Side-chain substitutions in a nanobody directed at a DNA alkylation repair protein

A tryptophan on a helix, with aspartates and lysines nearby and an aromatic loop beyond it, distinguished the site on the target, a DNA alkylation repair protein from Pseudomonadota. The binder was a nanobody (VHH), numbered here sequentially along its chain, as is the target. All structures, and all verdicts on whether binding rose, fell or held, came from computation rather than measurement.

Target sequence: MKEANILTRKLINLFPEVEVRNTAKSILDSYGVESYEQEPVRVRLAIIKLSGSDIEELRKTTKAAKKDFRDILSWAEYPRQSIKWSFTNGLKNKKLAKKDRAEYKKWLNTY

Starting nanobody: ELQLVESGGGLVQAGGSLTVSCAASGDTSGIYAMGWSRQAPGKERELVAEINSVGLARYADTVKGRFTISRDNAKNTLYLQMNSLKPEDTAMYYCAARDSSSFSRVPDHWGQGTQVTVSG

Structure prediction before any mutation:
Amino acid sequence: MKEANILTRKLINLFPEVEVRNTAKSILDSYGVESYEQEPVRVRLAIIKLSGSDIEELRKTTKAAKKDFRDILSWAEYPRQSIKWSFTNGLKNKKLAKKDRAEYKKWLNTY
Amino acid sequence: ELQLVESGGGLVQAGGSLTVSCAASGDTSGIYAMGWSRQAPGKERELVAEINSVGLARYADTVKGRFTISRDNAKNTLYLQMNSLKPEDTAMYYCAARDSSSFSRVPDHWGQGTQVTVSG
Repeated sequence: MKEANILTRKLINLFPEVEVRNTAKSILDSYGVESYEQEPVRVRLAIIKLSGSDIEELRKTTKAAKKDFRDILSWAEYPRQSIKWSFTNGLKNKKLAKKDRAEYKKWLNTY
Repeated sequence: ELQLVESGGGLVQAGGSLTVSCAASGDTSGIYAMGWSRQAPGKERELVAEINSVGLARYADTVKGRFTISRDNAKNTLYLQMNSLKPEDTAMYYCAARDSSSFSRVPDHWGQGTQVTVSG
């Protein structure tokens, strides 16, 4: 599965030491355990994008995703549009969303 | 019902620091995230900072590195520490609260605002 391969590559790059990477994977795998926790691979990618190589940020971001995964997706995938959305009473800005999508696709394909 | 009251605004010199506070009272159950927005005369309201119920924060690019949002759950109080203030930070600062993840993700509650004026 392409997204699962991307997740594995990102984990190796962010956490090159196997013991740290196993800890990171254990934290990430705690998302998707509950039946209402949707889209686990997509959300785990979003968590990694927001937290980078910082294990404590990874813990906080995973905990936030377990409370509300939509914030994590919004912040990771649509950083520009999500800020504007908060002010415009939910009105989308298609230009910002297009730019955000392009940059997220680039991030998915970058080592 | 939930009420948000800002305080701590005032006049400060460029380069200075100021902390604004937001006291939440009434029914605070169900609040997922709180934040600060600001509006300068003739400008649209813009997000400054937001912090969720687990302490994860985000900032507008224009304030990142200078402003810090924090939340004291024991006092039901939200803070914004503003350092290295610039004249362009002059605005009415509004506290806002958002209930659990809604589809729109728009703040459900707003305070009256507190004025911050940066001179110099």

In the starting model, binder L56 and R58 of CDR2 lay against that tryptophan, W75, while R98 and R105 of CDR3 formed salt bridges with target D71. Framework residues met target I83, K84 and F87. Each variant was made from, and compared with, the best design so far, termed the incumbent.

The first variant, V106T, altered a CDR3 valine that rested against target W85. The substitution was predicted to be neutral and was not retained. Threonine kept the contact, probably because it closely resembles valine in shape.

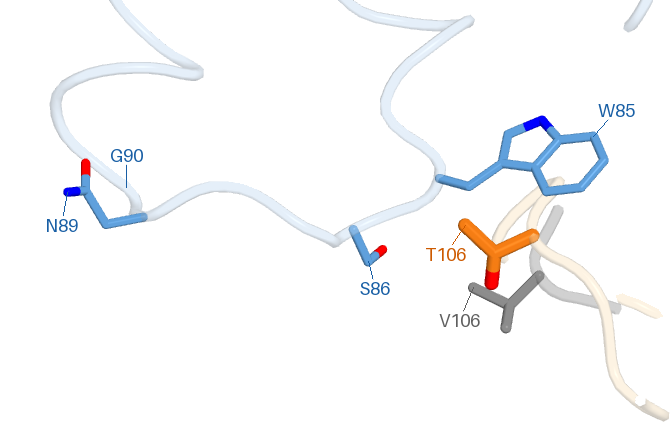
V106T beside target W85 and S86, with the old side chain in gray, the new one in orange and target residues in blue. These views use one predicted model apiece and draw its polar contacts as dashes; the text counts only contacts that most of the models share.

S101H/F103D changed two CDR3 residues, a serine in contact with target D68 and a phenylalanine that grazed target R70. Predicted affinity was essentially unchanged, so the incumbent stayed. H101 found no stable partner and D103 remained marginal, suggesting that both positions were peripheral.

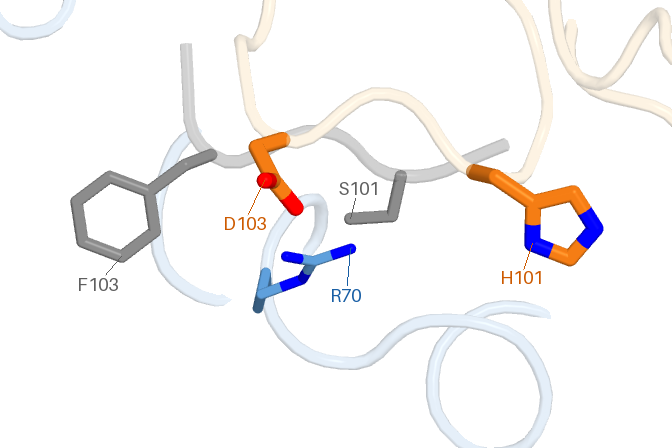
S101H/F103D near target R70, with the old binder superimposed on the new pose.

L56R replaced the CDR2 leucine lying on target W75. The modelled interaction got weaker, and the nanobody could not be placed reliably. A long, charged side chain may have been ill suited to this nonpolar contact.

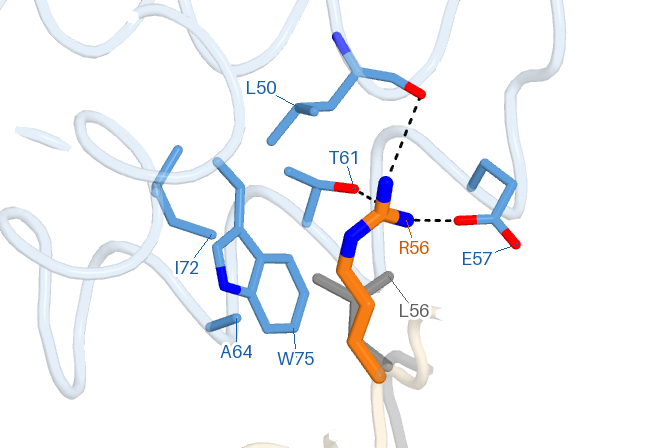
L56R among target T61, A64, I72 and W75.

L56P put proline at the same contact with target W75. This was predicted to be deleterious, and no dependable pose emerged. Proline has less reach than leucine and may also have distorted the loop.

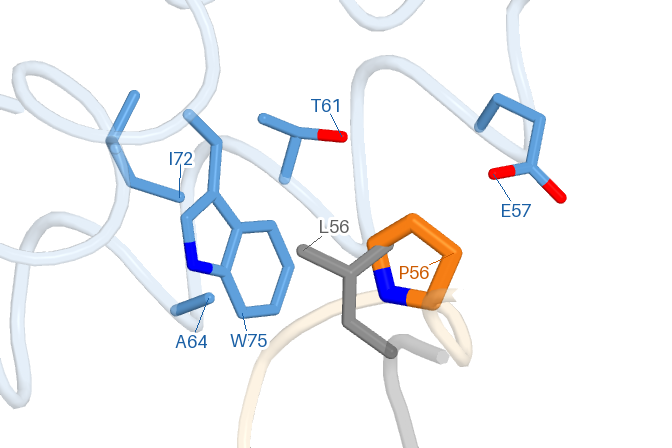
L56P superimposed on the earlier design's pose, near target T61, I72 and W75.

In N52M/V54N, also in CDR2, the original asparagine had brushed target A64 and W75, and the valine had sat against target K63, A64 and K67. The pair was expected to reduce affinity. The resulting geometry was uncertain, and neither substitution could be blamed individually.

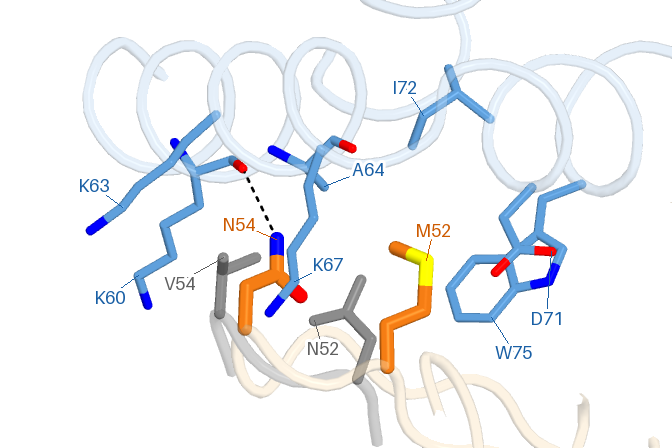
N52M/V54N with target K63, A64, K67 and W75.

L56I exchanged the leucine on target W75 for its isomer. The modelled interface deteriorated, leaving no well-defined pose. Because isoleucine is similarly hydrophobic but branches nearer the backbone, shape appeared to matter at this position.

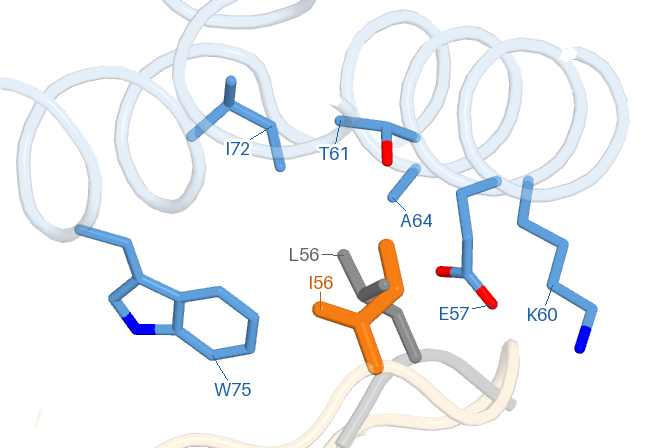
L56I near target K60, T61, I72 and W75.

V54Y introduced an aromatic ring where valine had met target K63, A64 and K67. It was predicted to be deleterious, and the starting design remained the incumbent. Tyrosine may have been too bulky beside the helix, although the pose was too uncertain to show this.

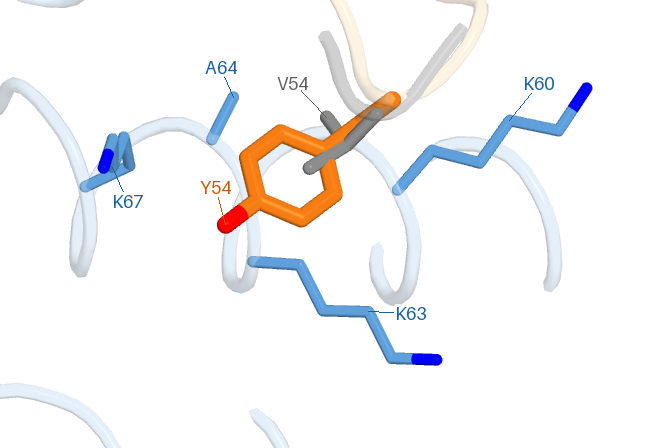
V54Y beside target K60, K63, A64 and K67.

A57K changed a CDR2 alanine that had no persistent contact with the target. The modelled interaction got stronger, and this variant became the incumbent. The lysine made no persistent contact either, but others rearranged: binder L47 reached target W75, binder R58 reached target L50, and binder E50 approached the like-charged target D71. Binder L56 left target W75, and R58 lost its hydrogen bond to target S82. These mixed changes did not explain the gain.

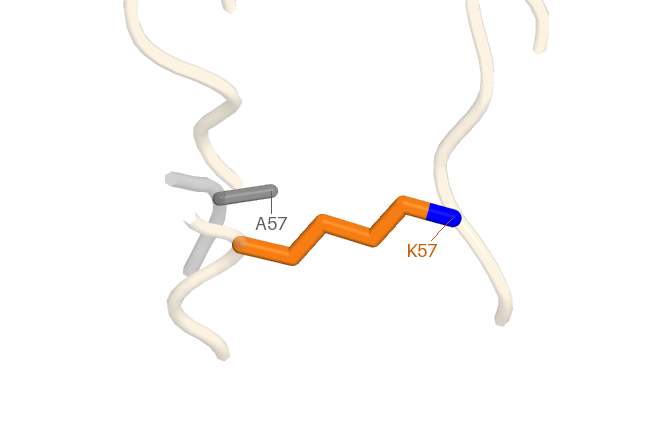
A57K, with no target residue close enough to be drawn.

N52L/V54E replaced the asparagine, now grazing only target A64, and the valine lying on target K63, A64 and K67. The pair was expected to enhance affinity and was carried forward with A57K. L52 packed against target D71 and W75, while E54 kept the contacts with target K63 and A64 and formed a salt bridge with K67. Binder E50 also left the vicinity of target D71 and met W75. Added nonpolar packing and better charge matching were both plausible causes, but their contributions could not be separated.

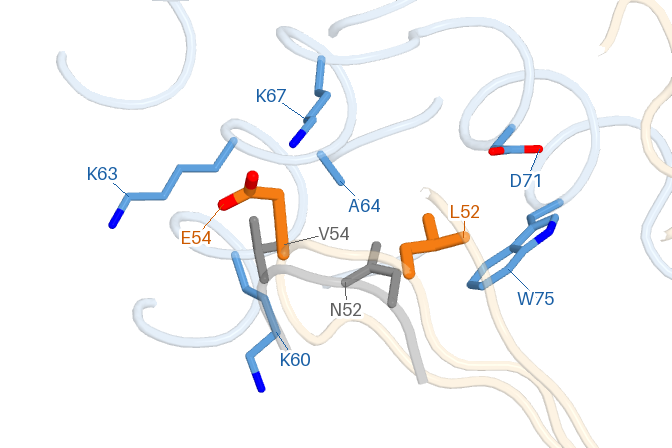
N52L/V54E with target K63, A64, K67, D71 and W75.

E50L/R105Q removed two binder charges. E50, in CDR2, had lain against target W75 and W85, while R105 had formed salt bridges with target D68 and D71 alongside the like-charged R70. The modelled interface deteriorated. The new leucine touched target W75 and F87, and Q105 hydrogen-bonded to target D71, S74 and the R70 backbone. These bonds may have been poor compensation for the salt bridges, though the leucine could also have contributed.

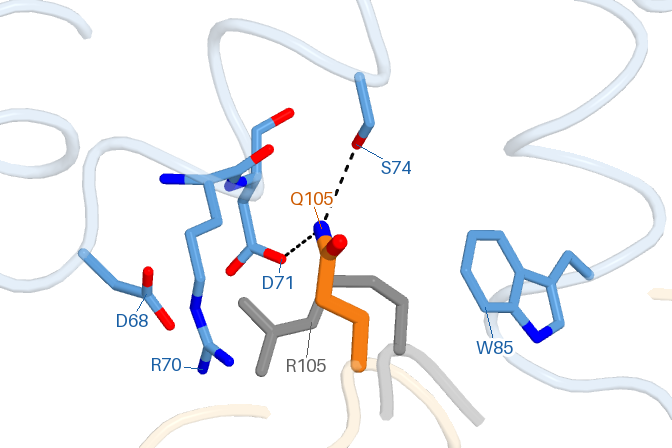
R105Q among target D68, R70, D71 and S74.

G55Q/R58Y altered a CDR2 glycine at the edge of target K60 and the arginine that lay on target W75 and S82, hydrogen-bonding to the serine's side chain and backbone. The variant was predicted to be strongly deleterious and had no reliable pose. Loss of the arginine's hydrogen bonds, or of glycine's backbone freedom, could have accounted for this.

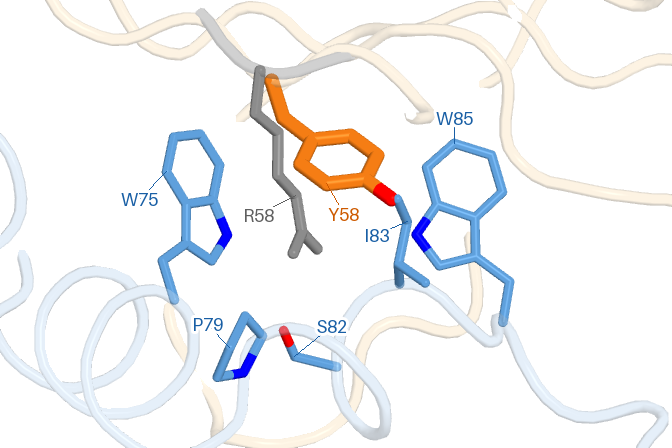
R58Y superimposed on the earlier design's pose, near target W75, P79 and S82.

Y32L/E50Y replaced the CDR1 tyrosine resting on target K67 and D68, together with the glutamate on target W75 and W85. The modelled interaction got much weaker. L32 only skimmed target D68, Y50 met target W75 and F87, and binder L47 and P107 both lost target W85. Reduced reach at position 32 and added bulk at position 50 were both possible causes.

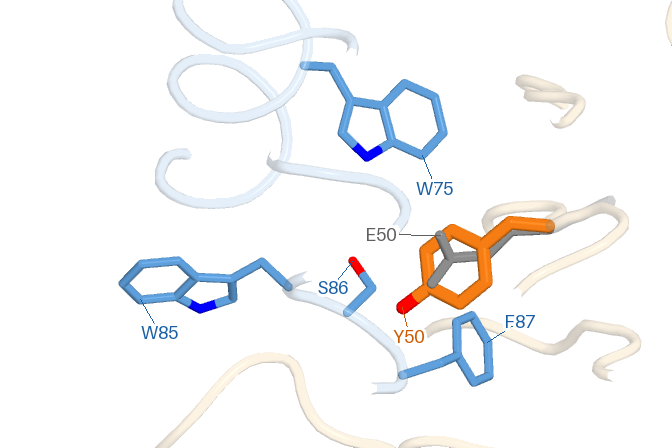
E50Y beside target W75, W85 and F87.

L56F enlarged the leucine that by then contacted target K60, T61 and W75. This was expected to reduce affinity greatly. The ring lay against target L50, T61, A64 and I72, and the nanobody shifted, losing contacts elsewhere with target D68, W75 and W85. The larger residue apparently fitted only at the expense of the surrounding interface.

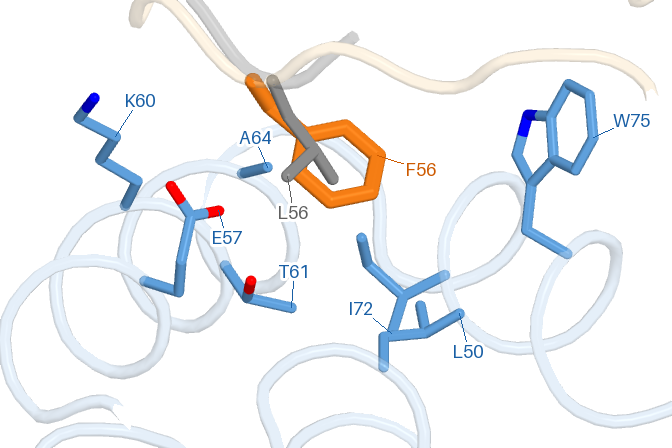
L56F among target L50, T61, A64, I72 and W75.

Y32R placed a positive charge where the CDR1 tyrosine had touched target K67 and D68. It was predicted to be beneficial and joined the incumbent. R32 kept the contact with target K67, hydrogen-bonded to the backbone of target A64 and formed a salt bridge with target D71. These polar bonds probably outweighed the accompanying loss of the salt bridge between binder E54 and target K67.

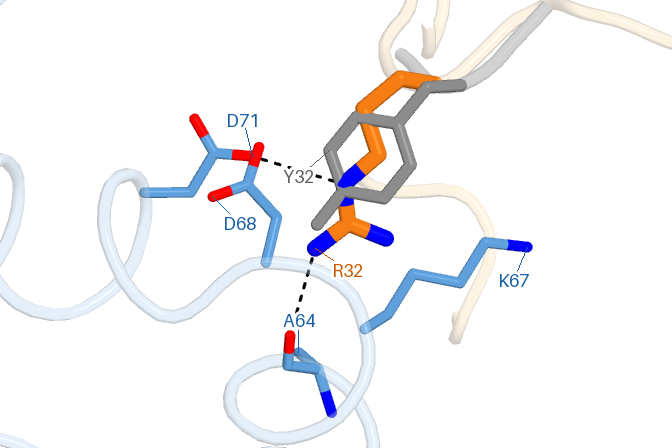
Y32R with target A64, K67, D68 and D71.

E50M/R105E changed the glutamate on target W75 and reversed the charge of the arginine paired with target D68 and D71. The modelled interaction weakened. M50 contacted target W75 and F87, while E105 hydrogen-bonded to target S74 and touched W85 but sat close to D71. Replacing attraction with repulsion was a likely cause, although it was not tested apart from the methionine.

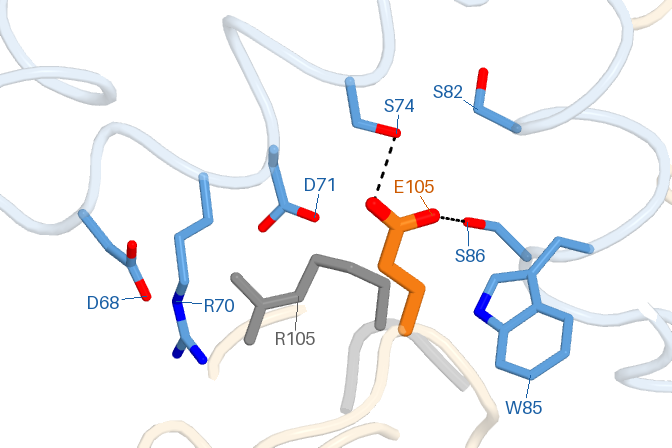
R105E near target D68, D71, S74 and W85.

R98L/R105K replaced both CDR3 arginines paired with target D71, the second of which also paired with D68. The combination was predicted to be deleterious. L98 merely brushed target F87, while K105 retained the bridge to target D71, lost that to D68 and lay against W85 and S86. The pose shifted, suggesting that one lysine could not hold the position maintained by two arginines.

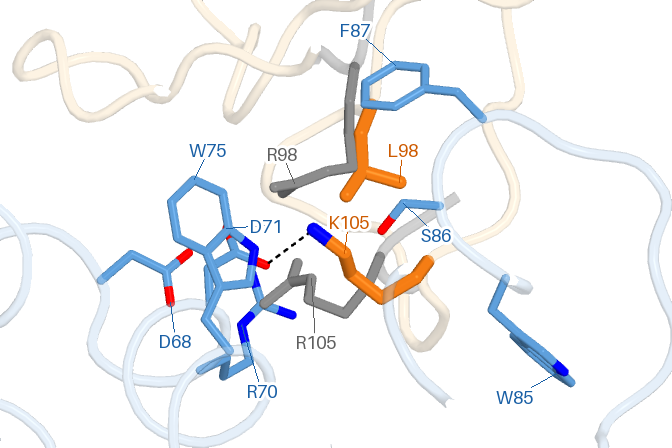
R98L/R105K with target D68, D71, W85 and F87.

R98E/P107D introduced acidic residues into CDR3 in place of an arginine bridged to target D71 and a proline lying on target W85. The modelled interface deteriorated, and the incumbent stood. E98 paired with target K84 instead, D107 had no lasting contact, and binder R32 lost its hold on target A64 and K67. The new ion pair apparently did not offset these losses.

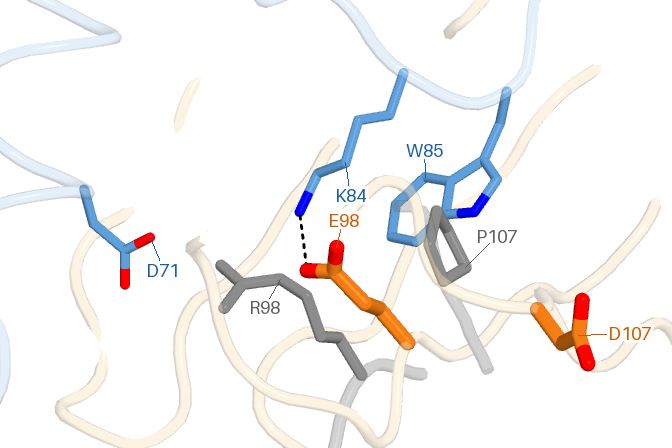
R98E/P107D with target D71, K84 and W85.

The best design overall therefore carried Y32R/N52L/V54E/A57K, and its modelled interaction was much stronger than that of the starting nanobody, with a confidently predicted interface.

Final nanobody: ELQLVESGGGLVQAGGSLTVSCAASGDTSGIRAMGWSRQAPGKERELVAEILSEGLKRYADTVKGRFTISRDNAKNTLYLQMNSLKPEDTAMYYCAARDSSSFSRVPDHWGQGTQVTVSG

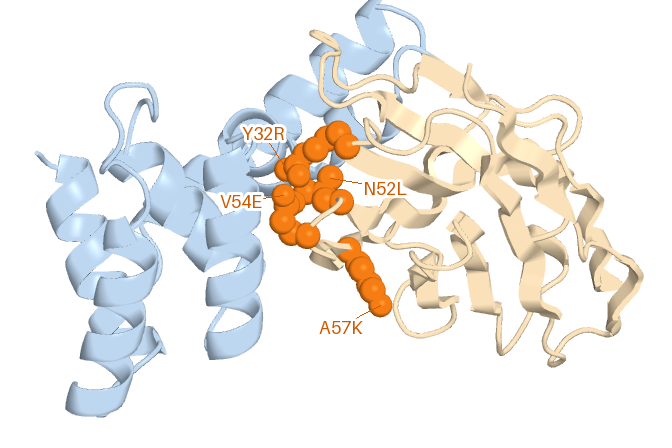
The final complex, with the target in pale blue, the binder in pale orange and side chains that differ from the start as orange spheres.

Taken together, the predictions favored arginines facing the target's aspartates, with binder R32, R98 and R105 converging on D71 and R105 also reaching D68. Around target W75 they favored leucines at binder positions 52 and 56, flanked by E50 and by R58, which also hydrogen-bonded to target S82. Glutamate at position 54, introduced together with L52, suited the stretch bearing target K63 and K67, while lysine at position 57 was favored without an evident contact. Binder L47, V106, P107 and W110 supplied a nonpolar surface for target W85, with threonine tolerated at 106.

The predictions disfavored every tested replacement of binder L56, even isoleucine, as well as tyrosine at position 54. On the less direct evidence of paired substitutions, they also argued against removing binder R58, R98 or R105, placing acidic residues at 98, 105 or 107, and making position 50 hydrophobic.